A tryptophan standing on a strand near the start of the chain is the most distinctive feature of this site, a broad aromatic surface that a binder can cover from several sides. It belongs to the catechol 2,3-dioxygenase-like lactoylglutathione lyase family enzyme from Actinomycetes, and the binder discussed here is an 89-residue miniprotein. All the structures and outcomes below are computer predictions, scored by a model from the interface it drew; nothing was measured.

Target sequence: MATWFSYEYSTDIAATRHFYGELVGLEQVWDTADDIAFVHDCVQLTFHRVDSVEQPDDWAHQPGWADGQLPDAPATRPVRSVSIALPPAAFRDAVARLRAAGVKTLRPEPFWVGYWSFVVQDPNRLTVELTDPNSPPP
Starting binder sequence: SKNVIVPSANMTKEDVIEQGKKNDILVIVLDPDNPLTEEELRKKLKEEIDGSDSGLVVVILPEEQIDLAMKVVKEDKYPDRVLLFKIDN

Modelled complex:
Amino acid sequence: MATWFSYEYSTDIAATRHFYGELVGLEQVWDTADDIAFVHDCVQLTFHRVDSVEQPDDWAHQPGWADGQLPDAPATRPVRSVSIALPPAAFRDAVARLRAAGVKTLRPEPFWVGYWSFVVQDPNRLTVELTDPNSPPP
Amino acid sequence: SKNVIVPSANMTKEDVIEQGKKNDILVIVLDPDNPLTEEELRKKLKEEIDGSDSGLVVVILPEEQIDLAMKVVKEDKYPDRVLLFKIDN
């Protein structure tokens, strides 16, 4: 049962359904004319259908995603990203599906930042981090 | 990190408040013993959020208010900044 609830916008519910339900592998909990919701672990993520959305910058910046940056480097813009922790097998499978689908990625392969990270852009230009906190470092 | 919280099933209300102070997150705690109407909730969220420079807002609320809060967040167009955290009464 979810204890955290996040709400986002989408201009393309069908693409959002494919991205989160099929590529990432989240459980879909409903799909209506106006919004679609997914749940994973303790988080429910809901996307509301809109005609247009204010787009974020190309990537939400987080310390450690770029090689050589200090963990405490200040963000130069609002952080608008979602982080989804997956078990090791689910992480590998989602990464493979996302790469095969040609989804825009911050780096071409998962990378280590104290946990395994894979950062992608969803159909709404939301920065999405997939993580695997349970696999050993490289 | 500023404006960052990592959701966890084991977080308590106190954990969320402490992370809010640490990470410059606006934390709005609703009183479970005095539930707000739709108009009251809409006013409270607008006043708190408009008065804050924080890029992330967490609303701590009881389960019976989740649907109402999701409705208000959706209608008033806050969804890119607002997370809801459910507490038990």
């Amino acid at each position: 049962m979810a204890t955290w609830f996040s709400y986002e916008y989408s201009t393309d519910i069908a693409a959002t359904r494919h991205f989160y339900g099929e590529l990432v592998g989240l459980e879909q909990v409903w799909d209506t004319a106006d919004d679609i919701a997914f749940v994973h672990d303790c988080v429910q993520l809901t996307f509301h259908r809109v005609d247009s959305v204010e787009q974020p910058d190309d990537w939400a910046h987080q310390p450690g995603w770029a090689d050589g940056q200090l963990p405490d480097a200040p963000a130069t813009r609002p952080v608008r990203s979602v982080s989804i922790a997956l078990p090791p097998a689910a992480f590998r499978d989602a990464v493979a599906r996302l790469r095969a689908a040609g989804v825009k990625t911050l780096r071409p392969e998962p990378f280590w930042v104290g946990y395994w990270s894979f950062v992608v852009q969803d159909p709404n230009r939301l920065t999405v981090e997939l993580t695997d906190p349970n696999s050993p470092p490289p | 990190s500023k404006n960052v919280i990592v959701p966890s099933a084991n977080m308590t209300k106190e954990d969320v408040i402490e992370q809010g102070k640490k990470n410059d997150i606006l934390v709005i705690v609703l009183d479970p013993d005095n539930p707000l109407t739709e108009e009251e909730l809409r006013k409270k969220l607008k006043e708190e959020i408009d008065g804050s420079d924080s890029g992330l807002v967490v609303v701590i609320l009881p389960e019976e208010q989740i649907d109402l809060a999701m409705k208000v967040v959706k209608e008033d167009k806050y969804p890119d900044r607002v997370l809801l955290f459910k507490i038990d009464n």

The tryptophan is Trp4. On the target it is followed by Phe5, Ser6, Tyr7 and Tyr9, with Asp35, Thr46 and His48 close by and a loop from Ala75 to Arg80 at one side. The starting binder laid its last strand (Val82 to Ile87) along Thr3 to Phe5, set its third helix over Phe5, Tyr7 and His48, and covered Trp4 with Ile5, Pro7, Met11, Val16 and Val58. Each variant below was built on the best design so far, which changed only when a variant was predicted to bind better.

The first variant carried L84N, F85E and K86N, all in the binder's last strand. Leu84 and Lys86 had paired backbone to backbone with the target's Phe5 and Thr3, and Phe85 had lain on Trp4. Predicted binding was far weaker, and the model settled on no placement, so no new contacts can be read. A likely reason is that polar and charged side chains suit the aromatic Trp4 and Phe5 poorly.

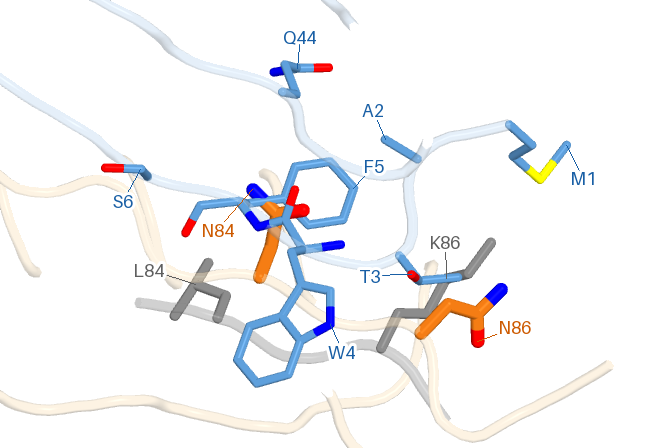
Binder substitutions L84N and K86N, laid onto the earlier design's pose, near target residues Thr3, Trp4 and Phe5; the old side chains are gray, the new ones orange and the target's residues blue. Throughout, dashed lines are the polar contacts of just the one model drawn; the discussion ignores those that don't recur across predictions.

A9P, V16Y and E63N came next. Ala9 had rested on the target's Cys42 and Val16 on Trp4, while Glu63 only grazed Met1. This variant was predicted to bind far worse, again without a dependable pose. Tyrosine is much larger than valine and proline is stiffer than alanine, so either may have fitted badly.

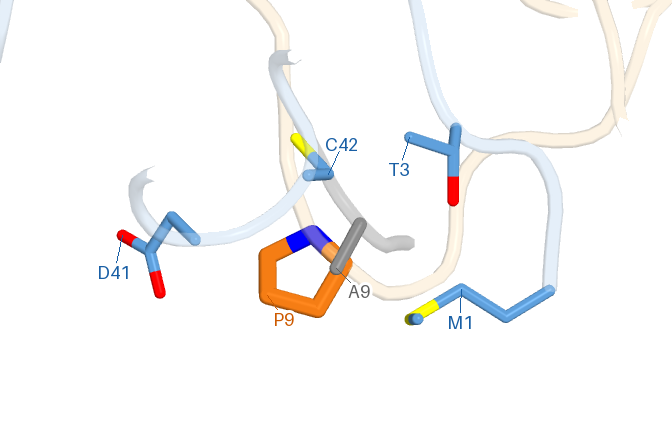
Binder substitution A9P near target residues Thr3, Asp41 and Cys42.

Another variant paired V16D with M70Q. Val16 had covered Trp4, and Met70, in the third helix, had reached Tyr7, Trp30 and Thr46 on the target. The substitutions were predicted to destabilize the complex severely, and no trustworthy arrangement emerged. Both replaced an apolar side chain with a polar or charged one, which probably cost apolar contact.

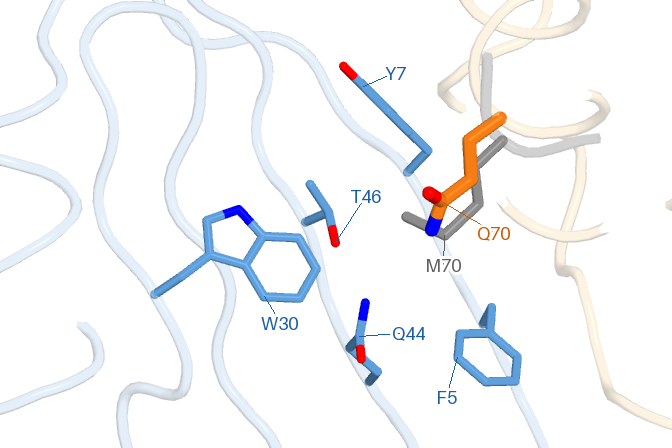
Binder substitution M70Q, laid onto the earlier design's pose, near target residues Tyr7, Trp30 and Thr46.

With Y78F and K86W, the changes fell on a loop residue that just brushed the target's Tyr9 and on the lysine paired with Thr3. The predicted effect was negative, though less severe. Trp86 lay over Thr3 and Trp4, and Phe78 made a backbone hydrogen bond to Tyr9, but the binder shifted: Leu83 left Trp4 and Ser6, and Leu84 lost its backbone pairing with Phe5. The bulk of Trp86 may have disturbed the strand.

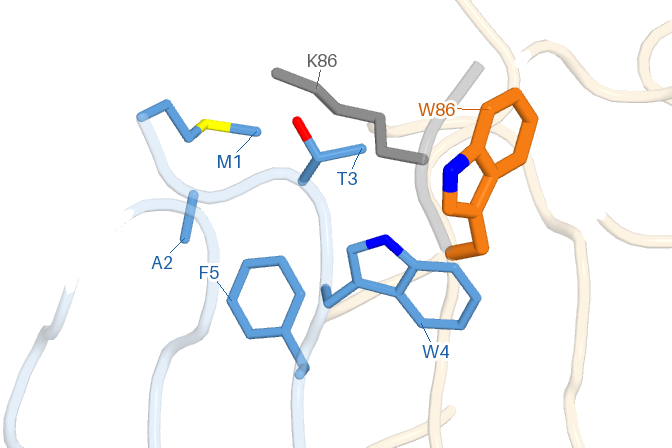
Binder substitution K86W near target residues Thr3, Trp4 and Phe5.

V16F, K74E and L84F were then combined. Val16 had touched Trp4, Leu84 had paired with Phe5, and Lys74 had formed a salt bridge with the target's Asp35 while lying against Tyr7 and His48. Predicted binding was much weaker, with no reliable pose. Glutamate carries the same charge as Asp35, so repulsion there is a plausible contributor.

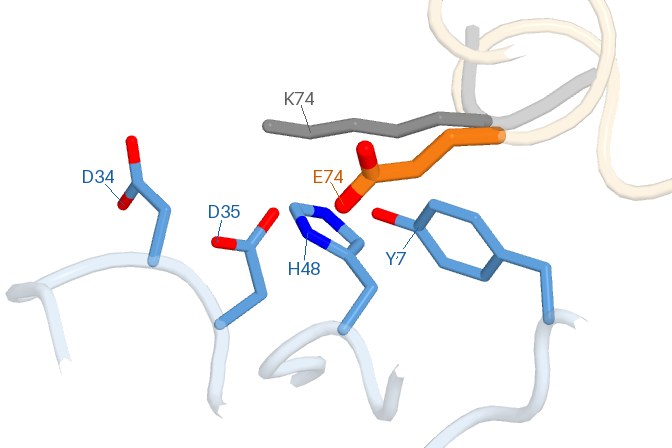
Binder substitution K74E, laid onto the earlier design's pose, near target residues Tyr7, Asp35 and His48.

G55L and R81L changed two loop positions with no steady contact to the target. Together they were predicted to bind better, and both were carried forward. Leu55 now covered Pro78, while Leu81 only skimmed Arg80. Elsewhere Val82 gained Arg80 and Leu84 gained Trp4, though Ala9 lost Cys42 and Leu83 lost Trp4 and Ser6. Glycine has no side chain to offer, so the apolar surface of Leu55 probably helped.

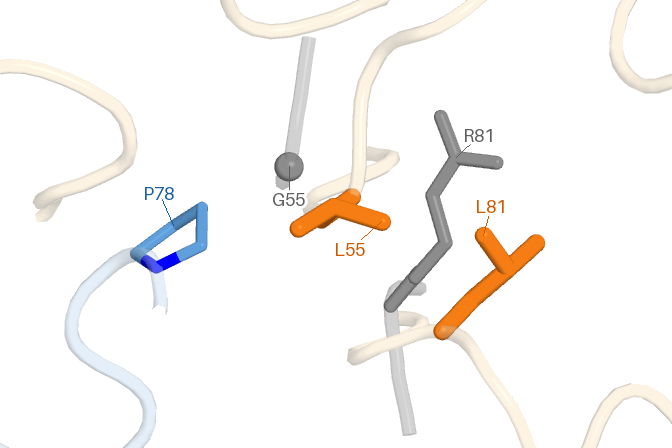
Binder substitutions G55L and R81L near target residue Pro78.

On this new best design so far, one variant combined I66F, P79L and F85L. Ile66 lay on Phe5, Pro79 on Tyr9, and Phe85 both paired with Phe5 and covered it. The combination was predicted to diminish binding. Phe66 kept Phe5 and Leu79 widened its reach to Tyr7, Tyr9 and His48, but the pose moved, and Leu85 turned to Ala2 and Trp4. Loss of the aromatic contact between Phe85 and Phe5 may have outweighed the gains.

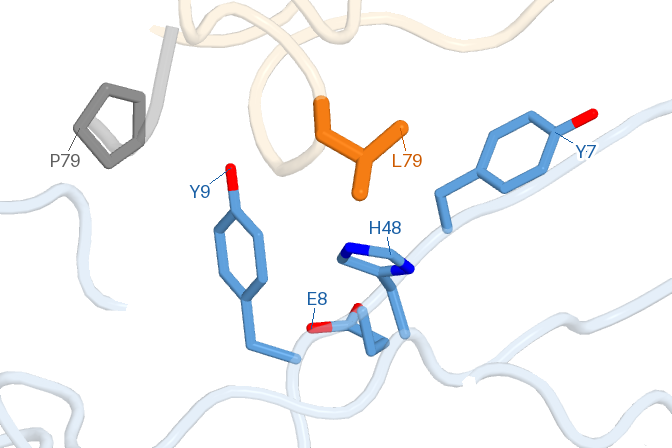
Binder substitution P79L, with the old binder laid onto the new pose, near target residues Tyr7, Tyr9 and His48.

G51S and V82E followed. Gly51 had no steady contact, and Val82 lay against the target's Arg80. This variant was predicted to bind far worse, and its placement was too uncertain to interpret. A glutamate near an arginine might have been expected to fit, so the known contacts do not explain the result.

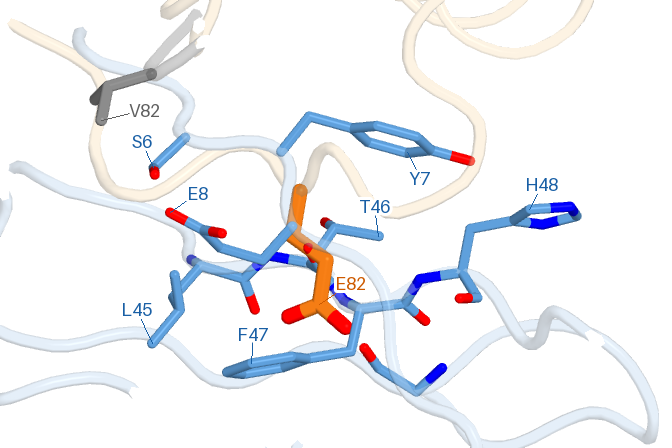
Binder substitution V82E, laid onto the earlier design's pose, near target residues Ser6, Tyr7 and Glu8.

K2R, K77I and K86M replaced three lysines. Lys2 had no steady contact, Lys77 grazed Tyr9, and Lys86 lay along Trp4. Together they were predicted to boost binding strongly, and all three were kept. Arg2 made a backbone hydrogen bond to Gln62 and lay on Tyr115; Ile77 covered Tyr9 and Val50; Met86 stayed on Trp4. Nearby, the side chain of Asn3 bonded to the backbone of Val79, and Leu56 reached Pro78. Apolar side chains at 77 and 86 probably suit their aromatic neighbors better than lysine.

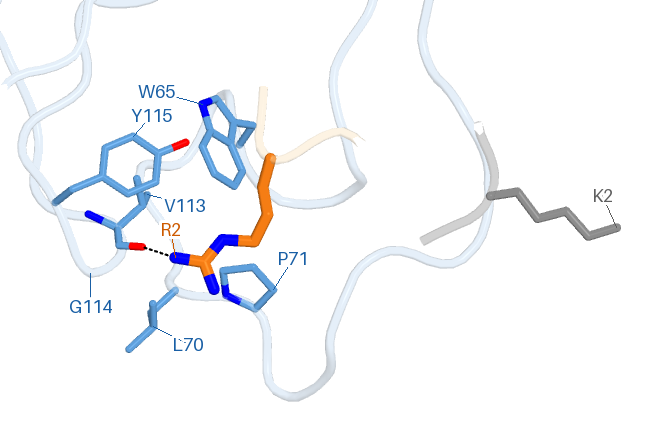
Binder substitution K2R, with the old binder laid onto the new pose, near target residues Trp65, Gly114 and Tyr115.

A9L and K74R were next, at the alanine on Cys42 and at the lysine bridged to Asp35. Predicted binding was far weaker, even though Leu9 still met Cys42 and Arg74 kept both the salt bridge and His48. The losses were at the binder's start, where Arg2 let go of Gln62 and Asn3 of Pro78 and Val79. Nothing at the two substituted positions accounts for that.

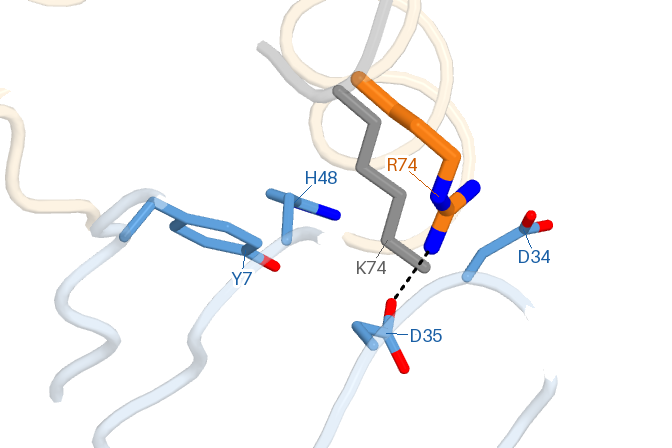
Binder substitution K74R near target residues Tyr7, Asp35 and His48.

A9D came with M11H, a change to the methionine that lay on Trp4. The complex was predicted to be strongly destabilized. Asp9 gained a hydrogen bond to Thr3 and kept Cys42, but His11 scarcely met Trp4, and the bonds of Arg2 and Asn3 to the target were lost again. Histidine is more polar than methionine, which may explain the weaker cover on Trp4.

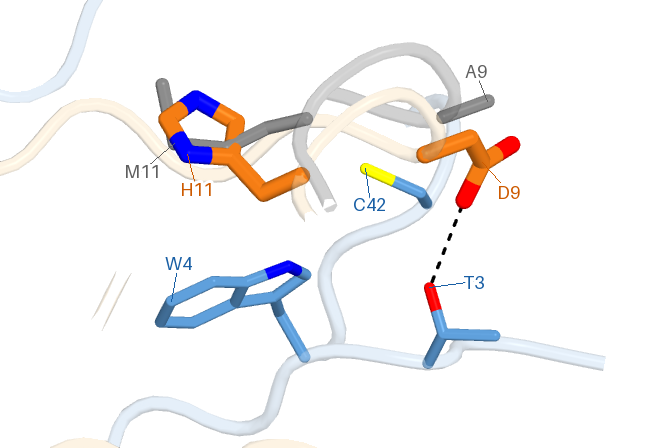
Binder substitutions A9D and M11H near target residues Thr3, Trp4 and Cys42.

M11W was joined by I87M, at a residue that paired with Thr3 and also touched Phe5. The predicted effect was strongly negative. Trp11 remained on Trp4 and Met87 kept its pairing, but Met87 no longer reached Phe5, and Asn3 lost Pro78 and Val79. The poorer cover of Phe5 may have contributed.

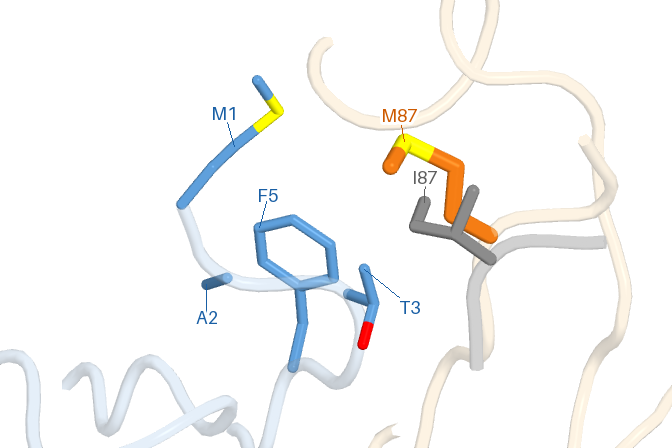
Binder substitution I87M near target residues Ala2, Thr3 and Phe5.

A69S, I77K and M86K put lysine back at two positions and changed a helix residue without steady contact. This variant was predicted to bind far worse. Lys77 only skimmed Tyr9, and Lys86 exchanged Trp4 for a backbone pairing with Thr3, while Arg2 and Asn3 lost their hydrogen bonds. The likely cost was apolar cover over Tyr9 and Trp4.

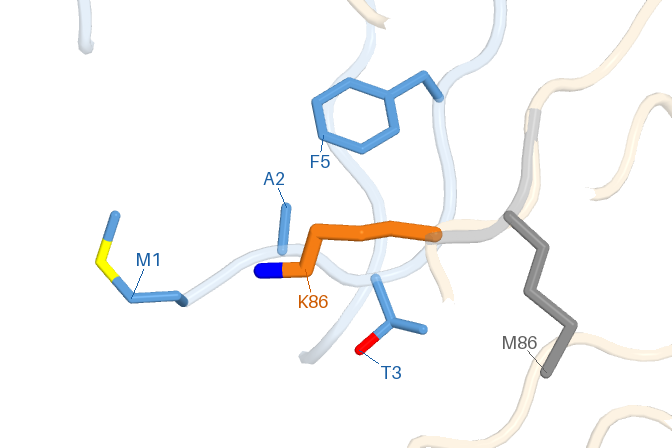
Binder substitution M86K, with the old binder laid onto the new pose, near target residues Ala2, Thr3 and Phe5.

N23R changed a loop residue that brushed Ala75 and Thr76, and L84M one that covered Trp4 and Ser6. Together they were predicted to diminish binding greatly. Met84 held both neighbors, but Arg23 touched nothing steadily. Arg2 swapped its bond with Gln62 for contacts with Tyr115 and Glu129, and Asn3 lost Val79. These contacts do not explain so large a drop.

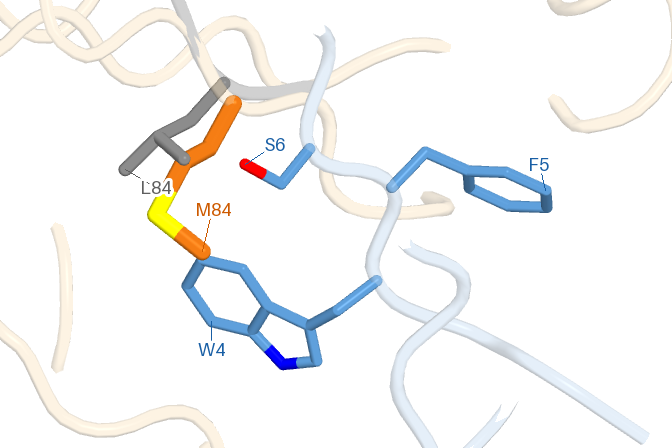
Binder substitution L84M near target residues Trp4, Phe5 and Ser6.

S8L and K74I altered a residue whose backbone bonded to Trp4 and, once more, the lysine bridged to Asp35. Predicted binding fell sharply. Leu8 kept the backbone bond and added contact with Trp4; Ile74 still touched His48 but, having no charge, could not bridge to Asp35. That loss is the clearest candidate cause.

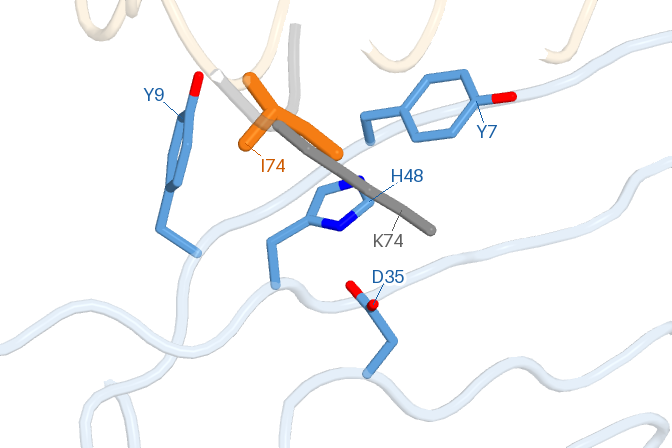
Binder substitution K74I near target residues Tyr7, Asp35 and His48.

P7S, L55F and L81F affected a proline on Trp4 and Val43, a leucine on Pro78, Val79 and Arg80, and a leucine whose backbone bonded to Arg80. The variant was predicted to bind much worse, and its pose shifted. Ser7 left Trp4, Phe55 kept only Pro78, and Phe81 merely grazed Arg77. Serine's smaller, more polar side chain probably covers Trp4 less well.

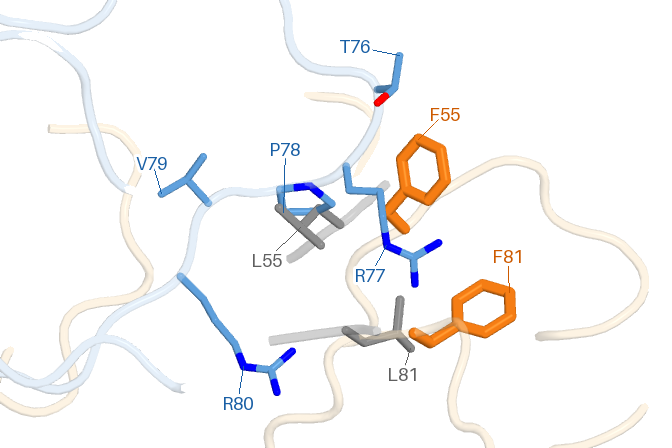
Binder substitutions L55F and L81F near target residues Pro78, Val79 and Arg80.

V16A, N23L and D24S touched the valine on Trp4 and two loop residues that brushed Ala75, Thr76 and Pro78. Predicted binding was again far weaker. Ala16 had no steady contact, Leu23 spread lightly from Ala75 to Pro78, and Ser24 grazed Thr76. Alanine was probably too short to cover Trp4.

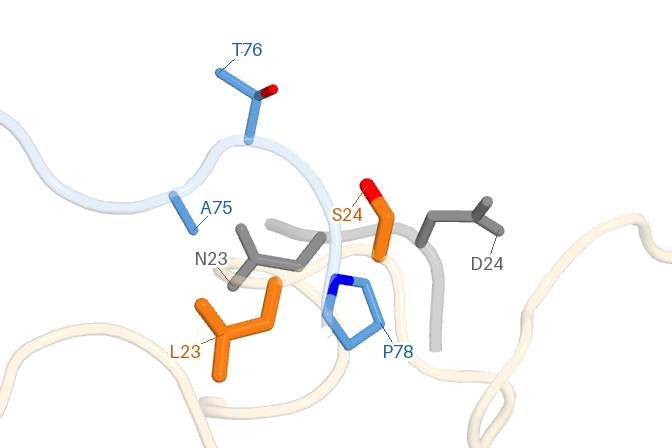
Binder substitutions N23L and D24S near target residues Ala75, Thr76 and Pro78.

L83M and M86K fell in the last strand, where Leu83 paired backbone to backbone with Tyr7 and Met86 lay on Trp4. The pair was predicted to destabilize the complex severely. Met83 lost that pairing and only brushed Phe5 and Ser6, while Lys86 left Trp4 and barely met Thr3. Less apolar cover on Trp4 is one plausible reason.

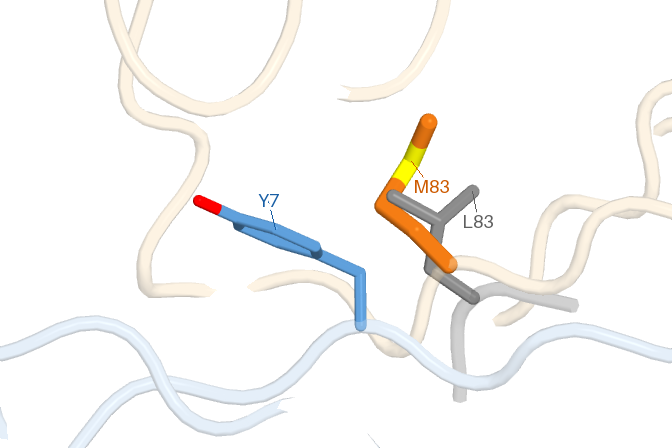
Binder substitution L83M near target residue Tyr7.

P79E, D80E and I87W made up the last variant. Pro79 had rested on Val53, Asp80 had grazed Glu54 and Arg80, and Ile87 had paired with Thr3 and covered Phe5. It was predicted to bind far worse. Glu79 and Glu80 each made a backbone hydrogen bond to Arg80, but the pose shifted and Trp87 held nothing steadily. Tryptophan's bulk may not fit where Ile87 sat.

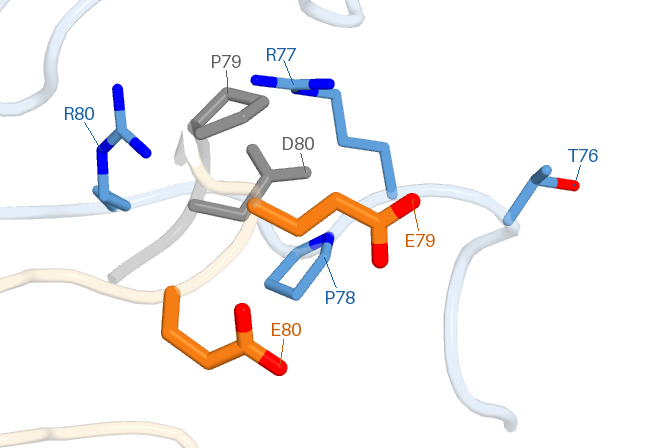
Binder substitutions P79E and D80E, with the old binder laid onto the new pose, near target residues Pro78 and Arg80.

The best design overall was therefore the one carrying K2R, G55L, K77I, R81L and K86M, predicted to bind far better than the starting binder.

Final binder sequence: SRNVIVPSANMTKEDVIEQGKKNDILVIVLDPDNPLTEEELRKKLKEEIDGSDSLLVVVILPEEQIDLAMKVVKEDIYPDLVLLFMIDN

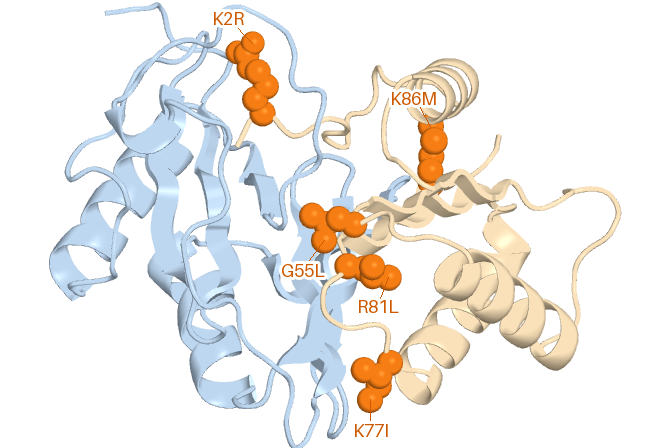
The whole final complex, with the target pale blue, the binder pale orange and the side chains that differ from the start shown as orange spheres.

The predictions favor a binder that covers Trp4 with compact or flexible apolar side chains: Pro7, Met11, Val16, Val58, Leu84 and Met86. At 16, alanine, aspartate, phenylalanine and tyrosine all appeared in much weaker variants; at 86, so did asparagine and a return to lysine, while tryptophan was in a weaker one. The last strand should keep its backbone pairing with Thr3, Phe5 and Tyr7, with Phe85 and Ile87 over Phe5. Beside Asp35, lysine at 74 is favored; glutamate and isoleucine forfeit the salt bridge or its charge match, though arginine's poor showing remains unexplained. Ile77 suits Tyr9 and Val50, and Leu55 suits Pro78. At the edge, Arg2 and Asn3 deserve protection, since their contacts were disturbed in every variant made after they formed. The things to avoid are polar or charged groups facing the aromatic residues, and extra bulk in the last strand. Because every variant combined substitutions, these remain leanings for each position, not isolated effects.